The starting design is a 123-residue nanobody directed at a HigA family addiction module antitoxin from Kingella. How it sits on that target is uncertain, because modelling gives it no reliable placement.

Target sequence: MNSLLSAEPIHAGVILKSELAARGWTQNDLADIINRPPKTINQIITGKMGITADTAMQLSYALGISAETWLNLQSRYQLSLLAAESDKYADELHAFWATKCTISNGA

Starting nanobody sequence: EVQLVESGGGLVQPGGSLTLSCAASGFTFSSYVMAWYRQAPGKKRELVAYIFASGLTTYMDSVKGRFTISRDNAKNSVYLQMNSLRAEDTAVYYCAKDSPAGGGGGDPIFDYWGQGTLVTVSS

In silico complex, binder last:
């Protein structure tokens, strides 16, 4: 019944790590290929840094996965995290609206 | 020339199953992200699932647990196994290949599309 719990999102860094492994590349190999510090690659893979448009273009040339796909993966992950909190946020917003409507009518 | 040919669509009752196939040619199939998209009448085309060269998959929330994307690199084919079909799954389903340059026409995420195969879920 709880479909939200069955749909674990995958951040783009997990995908990147798996794609490197499939090609037999290390993080240092990718860093050399796209001329980025290895620390940057590691932070993307561990989810500590997002993928910028510039980095997404470099990844597209190195891996053959389009920049748009990288940015879409990142966006879908971030939205899925927010969707998991949406019922709580919606309840808080509805309570705020009820208060505002009461105040307006009480003038 | 990249060619993607979908097949396997048809009429099925709610709760039923279908397997869609996409035959690919004109590129090194095993190296690219493949996807299924769908478009219901009067709605925007939406992503259903990706499958990466590594074999990792991602799905839209409404199909998780019901649909499975897979690939067979020896046959240059990608599949979508659809189970527990619902009326809202009625759509034209498209196979798509990711473009490394992010360019080209249509949806900027995927530039190469097949002709589509119609899936109708109706009692």
């Amino acid at each position: 019944m709880n479909s939200l719990l069955s749909a674990e999102p995958i951040h783009a860094g997990v995908i990147l790590k798996s794609e490197l492994a499939a090609r037999g590349w290390t993080q240092n190999d990718l860093a050399d290929i796209i001329n980025r510090p290895p620390k940057t690659i590691n932070q993307i893979i561990t989810g500590k840094m997002g993928i910028t448009a510039d980095t997404a273009m470099q990844l597209s040339y190195a891996l053959g996965i389009s920049a748009e796909t990288w940015l879409n993966l990142q966006s879908r992950y971030q939205l899925s995290l927010l969707a998991a909190e949406s019922d709580k946020y919606a309840d808080e917003l509805h309570a705020f609206w009820a208060t505002k409507c009461t105040i307006s009518n009480g003038a | 020339e990249v060619q993607l040919v979908e097949s396997g669509g048809g009429l099925v009752q709610p709760g039923g199953s279908l397997t869609l196939s996409c035959a690919a040619s004109g590129f090194t199939f095993s190296s690219y992200v493949m996807a299924w998209y769908r478009q219901a009448p009067g709605k925007k085309r939406e992503l259903v699932a990706y499958i990466f060269a590594s074999g990792l998959t991602t799905y839209m929330d409404s199909v998780k647990g019901r649909f499975t994307i897979s690939r067979d690199n020896a046959k240059n084919s990608v599949y979508l196994q659809m189970n527990s079909l619902r009326a809202e799954d009625t759509a034209v389903y498209y196979c798509a290949k990711d473009s490394p340059a992010g360019g080209g026409g249509g949806d900027p995420i995927f530039d190469y599309w097949g002709q589509g195969t119609l899936v109708t879920v109706s009692s």

All structures and binding effects described here are computed, and none is measured. Residues are numbered sequentially along each chain, without an antibody numbering scheme. Each trial edits the nanobody and is compared with the reference, meaning the best design so far, initially the starting design.

## Trial 1: position 52

The predicted affinity of the p.Phe52Lys variant comes out behind that of the reference. The edit exchanges an aromatic ring in CDR2 for a flexible, positively charged chain. Neither design can be placed reliably, so contacts cannot explain the decline. Phe52 stays.

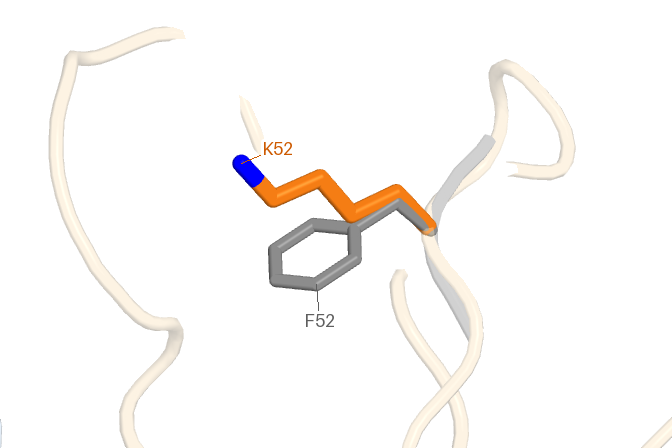
The p.Phe52Lys edit, with the old binder laid onto the new pose: the old side chain is gray, the new one orange, and target residues, blue in other close-ups, are too distant to draw. Only one of the repeated predictions is pictured each time, with dashes for its possible hydrogen bonds; the text counts only contacts that most of the models share.

## Trial 2: positions 54 and 98

With p.Ser54Gly/p.Asp98Leu in place, the target is predicted to be engaged worse than by the reference. CDR2 loses a hydroxyl, and CDR3 trades a carboxylate for a hydrocarbon. Both edits remove hydrogen-bonding groups, but the poses remain uncertain and the effects cannot be separated. Neither is kept.

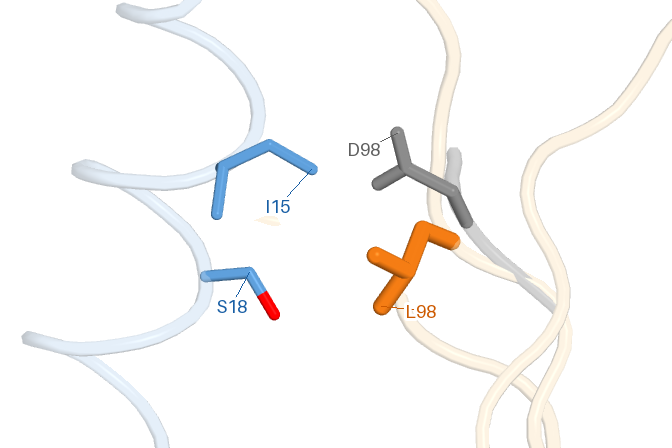
The p.Asp98Leu edit near target Ile15 and Ser18, with the old binder laid onto the new pose.

## Trial 3: positions 52 and 58

The binder bearing p.Phe52His/p.Thr58Ser performs like the reference in the predictions. These CDR2 edits preserve a flat ring at one position and a hydroxyl at the other, although without a dependable pose it is unclear whether that matters. The reference is unchanged.

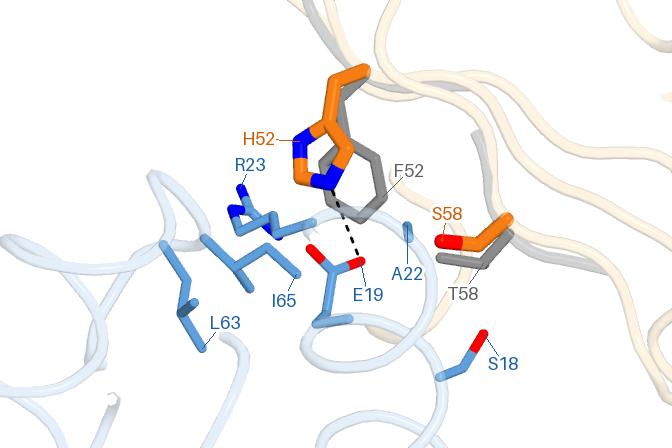
The p.Phe52His/p.Thr58Ser edits with target Glu19, Arg23, Leu63 and Ile65, the old binder laid onto the new pose.

## Trial 4: position 109

The p.Ile109Gly variant is predicted to bind better than the reference. The nanobody now has a defined pose, in which its CDR3 residue Gly109 only grazes target Ser66 and Glu68. Since glycine contributes so little contact, the gain may come from removing an obstructive branched side chain or from letting the loop bend differently. The edit is carried forward.

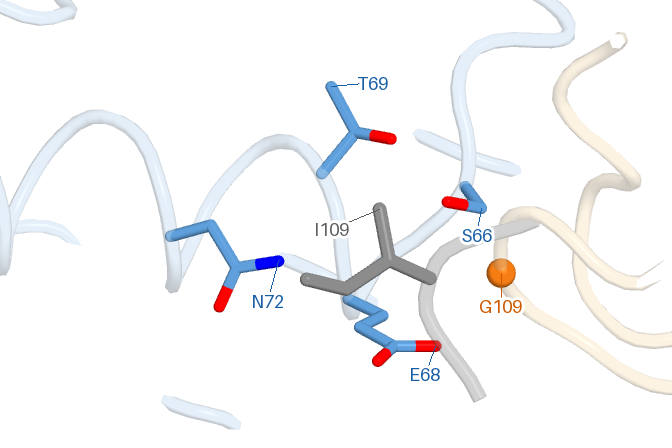
The p.Ile109Gly edit beside target Ser66, Glu68, Thr69 and Asn72.

## Trial 5: positions 54 and 98

In the presence of p.Ser54Phe/p.Asp98Thr, modelled binding appears greatly diminished. In the reference, binder Ser54 hydrogen-bonds to target Ser18 and Glu19, while binder Asp98 bonds to target Ser66 and Thr69. Phenylalanine has no hydroxyl to offer, and threonine lacks the reach and charge of aspartate. Either edit could explain why the variant loses its defined pose, and both are discarded.

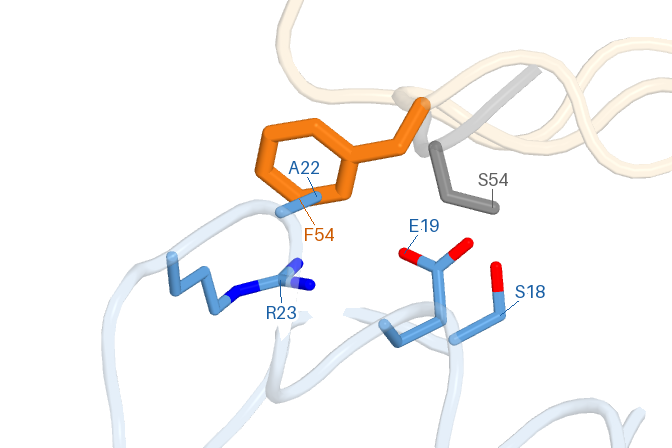
The p.Ser54Phe edit laid onto the reference pose, beside target Ser18, Glu19, Ala22 and Arg23.

## Trial 6: position 52

Set against the reference, the computed affinity of p.Phe52Asn comes out far behind. Binder Phe52 lies against target Ile15, Glu19, Ile65, Thr69 and Leu73, a largely hydrophobic patch where helices and a loop meet. Small, polar asparagine probably cannot cover this surface as a ring does, and the variant has no reliable placement. That reading also fits the earlier decline with lysine and the apparent tolerance of histidine. Phe52 is retained.

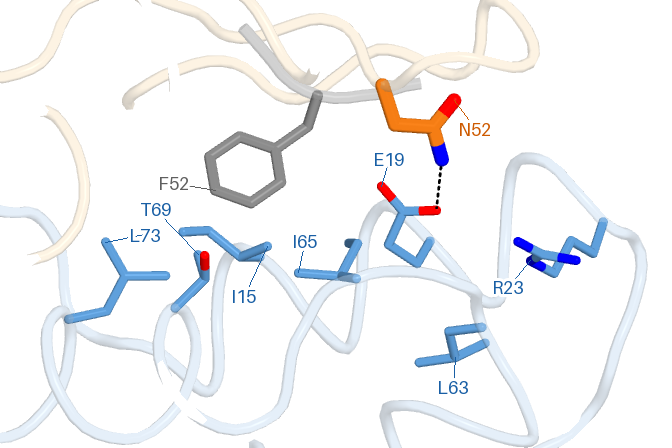
The p.Phe52Asn edit among target Ile15, Glu19, Ile65, Thr69 and Leu73.

## Trial 7: position 100

With p.Pro100Gly in place, predicted engagement of the target improves on the reference. Binder Pro100 rests against target Gly64, whereas Gly100 forms a backbone-to-backbone hydrogen bond with target Ser66. Further along CDR3, the Gly102 backbone gains bonds to target Ser60 and Ala67, and the Gly104 backbone to target Glu68. Replacing proline frees an amide NH and lifts a ring constraint, which plausibly lets the loop lie along the target. The edit is kept.

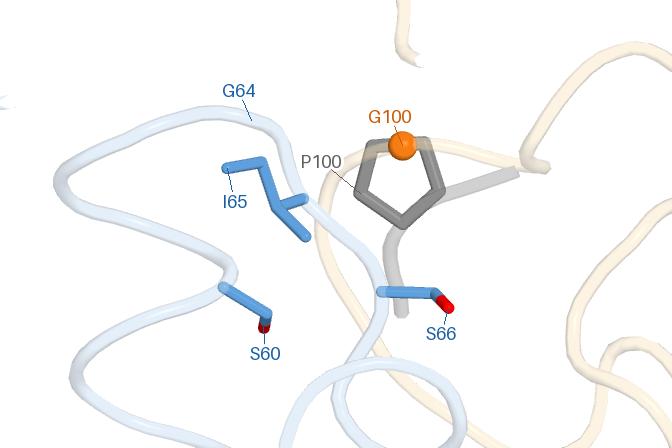
The p.Pro100Gly edit beside target Ser60, Gly64, Ile65 and Ser66.

## Trial 8: position 56

The binder bearing p.Leu56Phe is predicted to outperform the reference. In CDR2, Leu56 contacts target Val14, Ile15 and Ser18, and phenylalanine keeps these while reaching target Ile10. Binder Tyr50 also meets target Thr69, although binder Ser54 no longer presses against target Ser18. Broader coverage of a hydrophobic surface is the likely benefit, and Phe56 joins the reference.

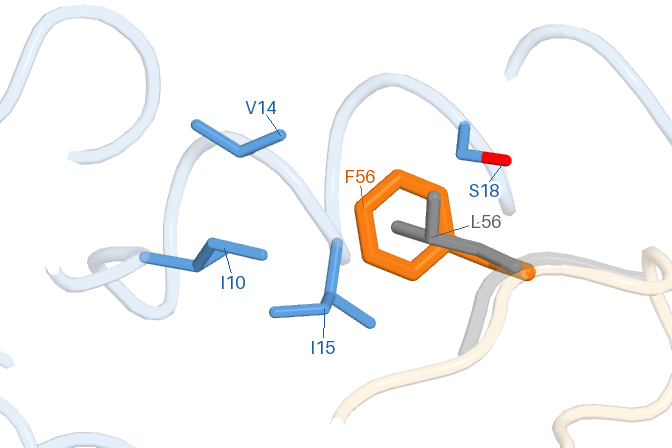
The p.Leu56Phe edit against target Ile10, Val14, Ile15 and Ser18.

## Trial 9: positions 54 and 100

The p.Ser54Lys/p.Gly100Thr variant is expected to bind far worse than the reference, and its pose becomes uncertain. Lysine might seem a partner for target Glu19, but it replaces a short serine already bonded there and to target Ser18. Threonine adds a branched side chain where the CDR3 backbone meets target Ser66. Crowding at either site could be responsible, and neither edit is kept.

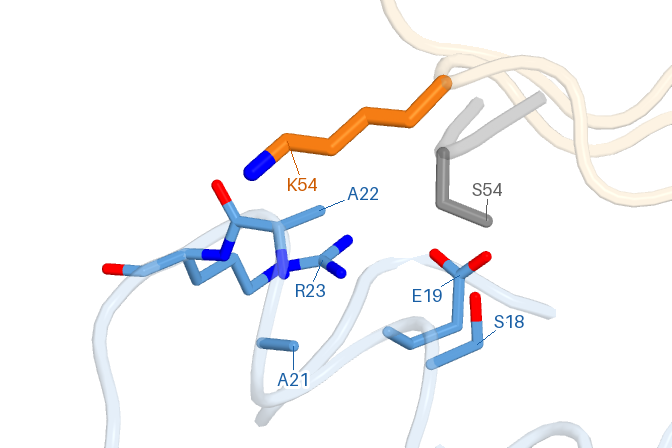
The p.Ser54Lys edit laid onto the reference pose, near target Ser18, Glu19, Ala22 and Arg23.

## Trial 10: positions 102 and 103

In the presence of p.Gly102Asn/p.Gly103Ile, predicted binding appears diminished. Binder Asn102 still bonds to target Ser60 and Ala67, now through its side chain, and lies against target Met57. Binder Ile103 meets target Tyr61. However, binder Ala101 loses its own contact with that tyrosine, Gly104 its bond to target Glu68, and Ser54 its close fit against target Glu19. The added side chains seem to disturb more than they supply, so both glycines stay.

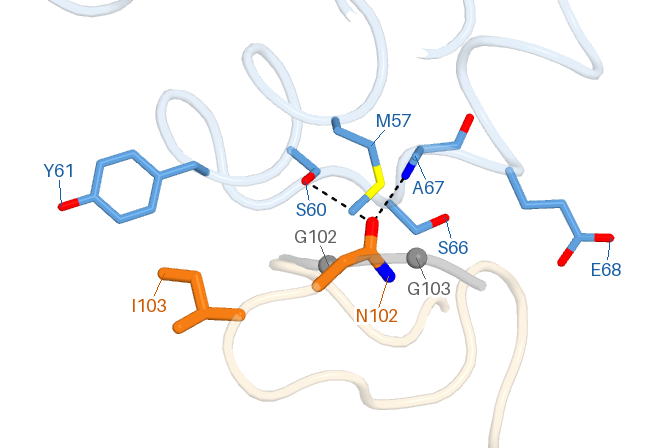
The p.Gly102Asn/p.Gly103Ile edits beside target Met57, Ser60, Tyr61, Ala67 and Glu68.

## Trial 11: positions 31 and 53

The predicted affinity of p.Ser31Asn/p.Ala53Leu comes out ahead of the reference. In CDR1, Ser31 has no consistent contact and Asn31 only brushes target Gly64. In CDR2, Ala53 scarcely reaches target Glu19, whereas Leu53 settles against target Ile65. This hydrophobic contact may outweigh the loss of those between binder Phe52 and target Glu19 and between binder Gly109 and target Ser66, but neither edit is tested alone. Both are carried forward.

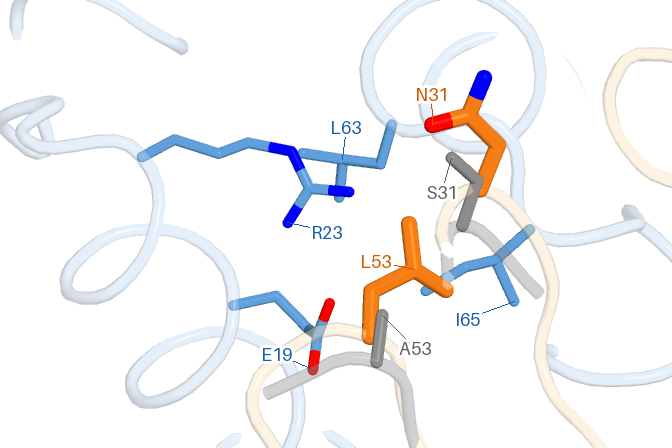
The p.Ser31Asn/p.Ala53Leu edits with target Glu19, Arg23, Leu63 and Ile65.

## Trial 12: position 98

With p.Asp98Leu in place, modelled engagement is far worse than in the reference. Binder Asp98 hydrogen-bonds to the backbone and side chain of target Ser66 and to target Thr69, where a loop enters a helix. Leucine has a similar branched shape but can make none of these bonds, and the defined pose is lost. This isolated edit suggests that the carboxylate is an anchor. Asp98 stays.

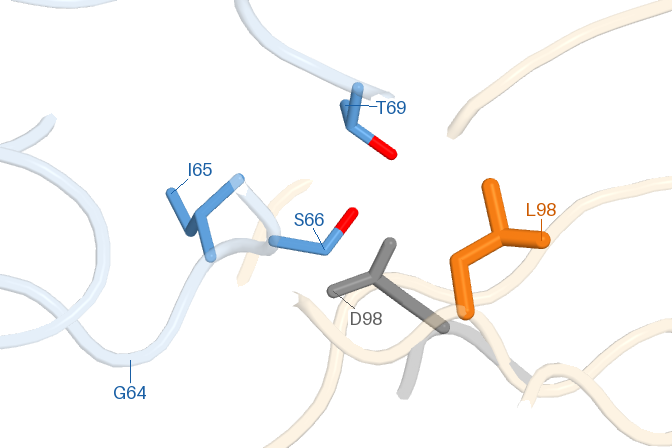
The p.Asp98Leu edit laid onto the reference pose, beside target Gly64, Ile65, Ser66 and Thr69.

## Trial 13: position 99

The binder bearing p.Ser99Ala is computed to perform like the reference. Binder Ser99 only skims target Ser66, and Ala99 makes no lasting contact, while binder Gly109 regains its backbone bond to that target serine. The hydroxyl at position 99 seems dispensable, but removing it brings no advantage and the reference stands.

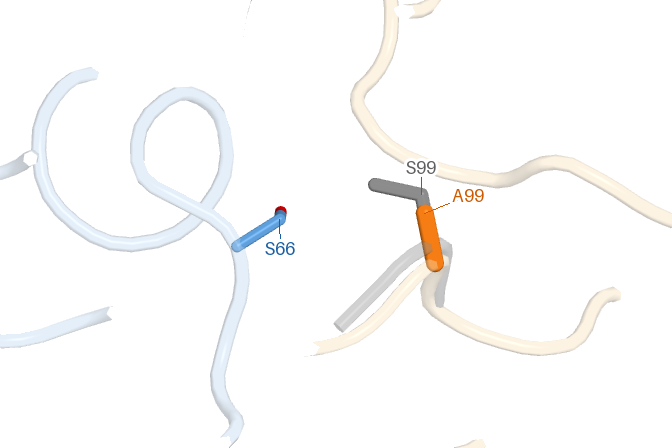
The p.Ser99Ala edit near target Ser66.

## Trial 14: positions 58 and 108

The p.Thr58Asp/p.Pro108Gly variant is predicted to bind about as well as the reference. Binder position 58 exchanges contact with target Ile15 for a salt bridge to target Arg76. In CDR3, a proline with only marginal contacts gives way to a glycine whose backbone bonds to target Asn72. The new polar interactions may merely repay the lost contact and the cost of shedding water. The pair is not adopted.

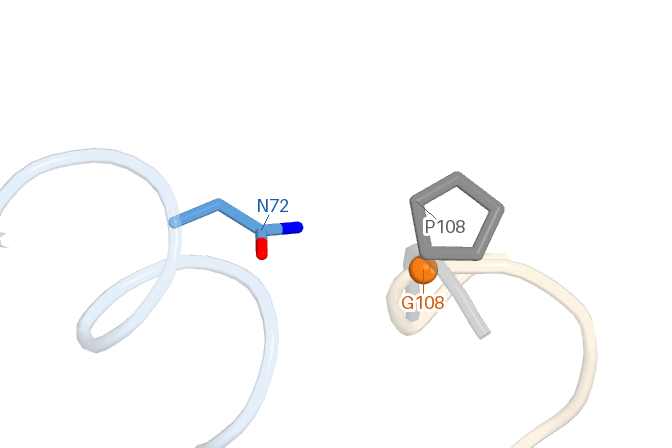
The p.Pro108Gly edit beside target Asn72.

## Trial 15: position 100

In the presence of p.Gly100Pro, computed binding appears diminished. The restored proline touches target Gly64 but gives up the backbone bond to target Ser66. Binder Ala101 also loses target Tyr61, and binder Gly102 its bonds to target Ser60 and Ala67. This mirrors trial 7 and supports the idea that position 100 sets the course of the neighbouring loop. Gly100 remains.

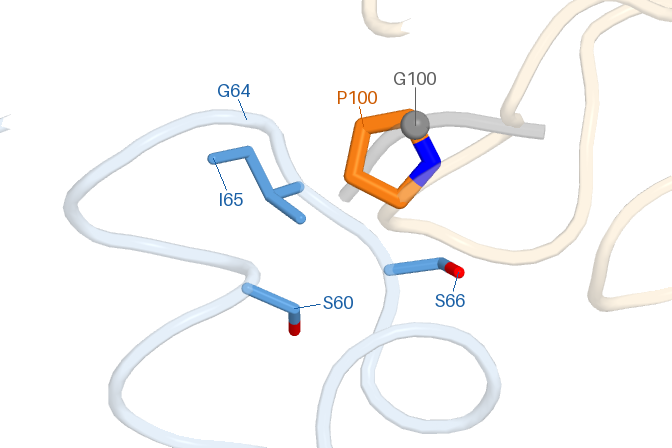
The p.Gly100Pro edit beside target Ser60, Gly64, Ile65 and Ser66.

## Trial 16: positions 58 and 108

Set against the reference, the predicted affinity of p.Thr58Tyr/p.Pro108Gly comes out ahead. Where binder Thr58 touches target Ile15, Tyr58 spreads across target Ile10, Leu73 and Arg76, and framework Met60 of the binder also reaches the arginine. Binder Gly108 again bonds to target Asn72, while binder Gly105 loses a backbone bond to target Glu68.

This variant differs from that of trial 14 only at position 58, so tyrosine appears to suit the site better than aspartate, probably because its ring covers both aliphatic side chains and arginine. The separate contribution of Gly108 is unknown. Both edits are kept.

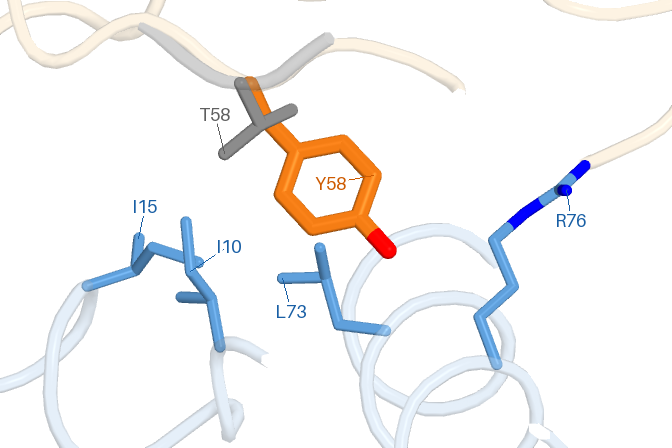
The p.Thr58Tyr edit among target Ile10, Ile15, Leu73 and Arg76.

## Trial 17: positions 58 and 101

With p.Tyr58Asp/p.Ala101Pro in place, the target is predicted to be engaged worse than by the reference. Target Arg76 gains a salt bridge from binder Asp58 and a backbone bond from binder Tyr59, but loses binder Met60, and the broad contact of Tyr58 disappears. Binder Pro101 keeps the contact with target Tyr61 and adds target Gly64. Losing the ring is a plausible cause, although proline may also constrain CDR3. Neither edit is kept.

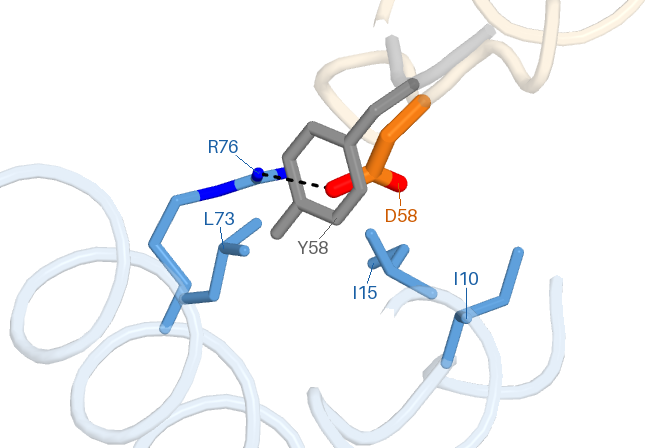
The p.Tyr58Asp edit among target Ile10, Ile15, Leu73 and Arg76.

## What the target favors

The best design overall comes from trial 16 and carries p.Ser31Asn/p.Ala53Leu/p.Leu56Phe/p.Thr58Tyr/p.Pro100Gly/p.Pro108Gly/p.Ile109Gly. It is predicted to bind far better than the starting design, through a confidently modelled interface.

Final nanobody sequence: EVQLVESGGGLVQPGGSLTLSCAASGFTFSNYVMAWYRQAPGKKRELVAYIFLSGFTYYMDSVKGRFTISRDNAKNSVYLQMNSLRAEDTAVYYCAKDSGAGGGGGDGGFDYWGQGTLVTVSS

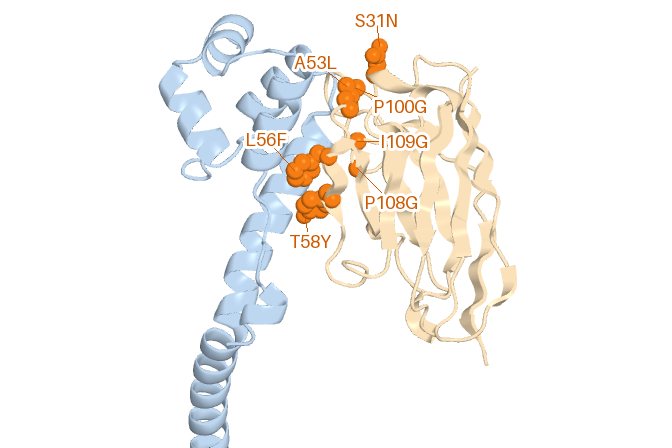
The final complex, with the target pale blue, the binder pale orange and side chains that differ from the start shown as orange spheres.

The predictions favor a broad hydrophobic face on CDR2. Aromatic residues at binder positions 52, 56 and 58 cover the target surface formed by Ile10, Val14, Ile15, Ile65 and Leu73 and extend to target Arg76, with binder Leu53 alongside. Short polar side chains complete the fit: binder Asp98 at target Ser66 and Thr69, and binder Ser54 at target Ser18 and Glu19. The case for Asp98 is firmer, since Ser54 is only ever edited together with another residue.

In CDR3, the predictions favor glycines that let the backbone approach the target, most clearly at positions 100 and 109, with Gly102, Gly104 and Gly108 supplying further backbone hydrogen bonds. They argue against lysine or asparagine at binder position 52, leucine at 98, proline at 100 and isoleucine at 109. Less directly, they discourage bulky residues at 54 or across 102 and 103, and trading the aromatic ring at 58 for a salt bridge.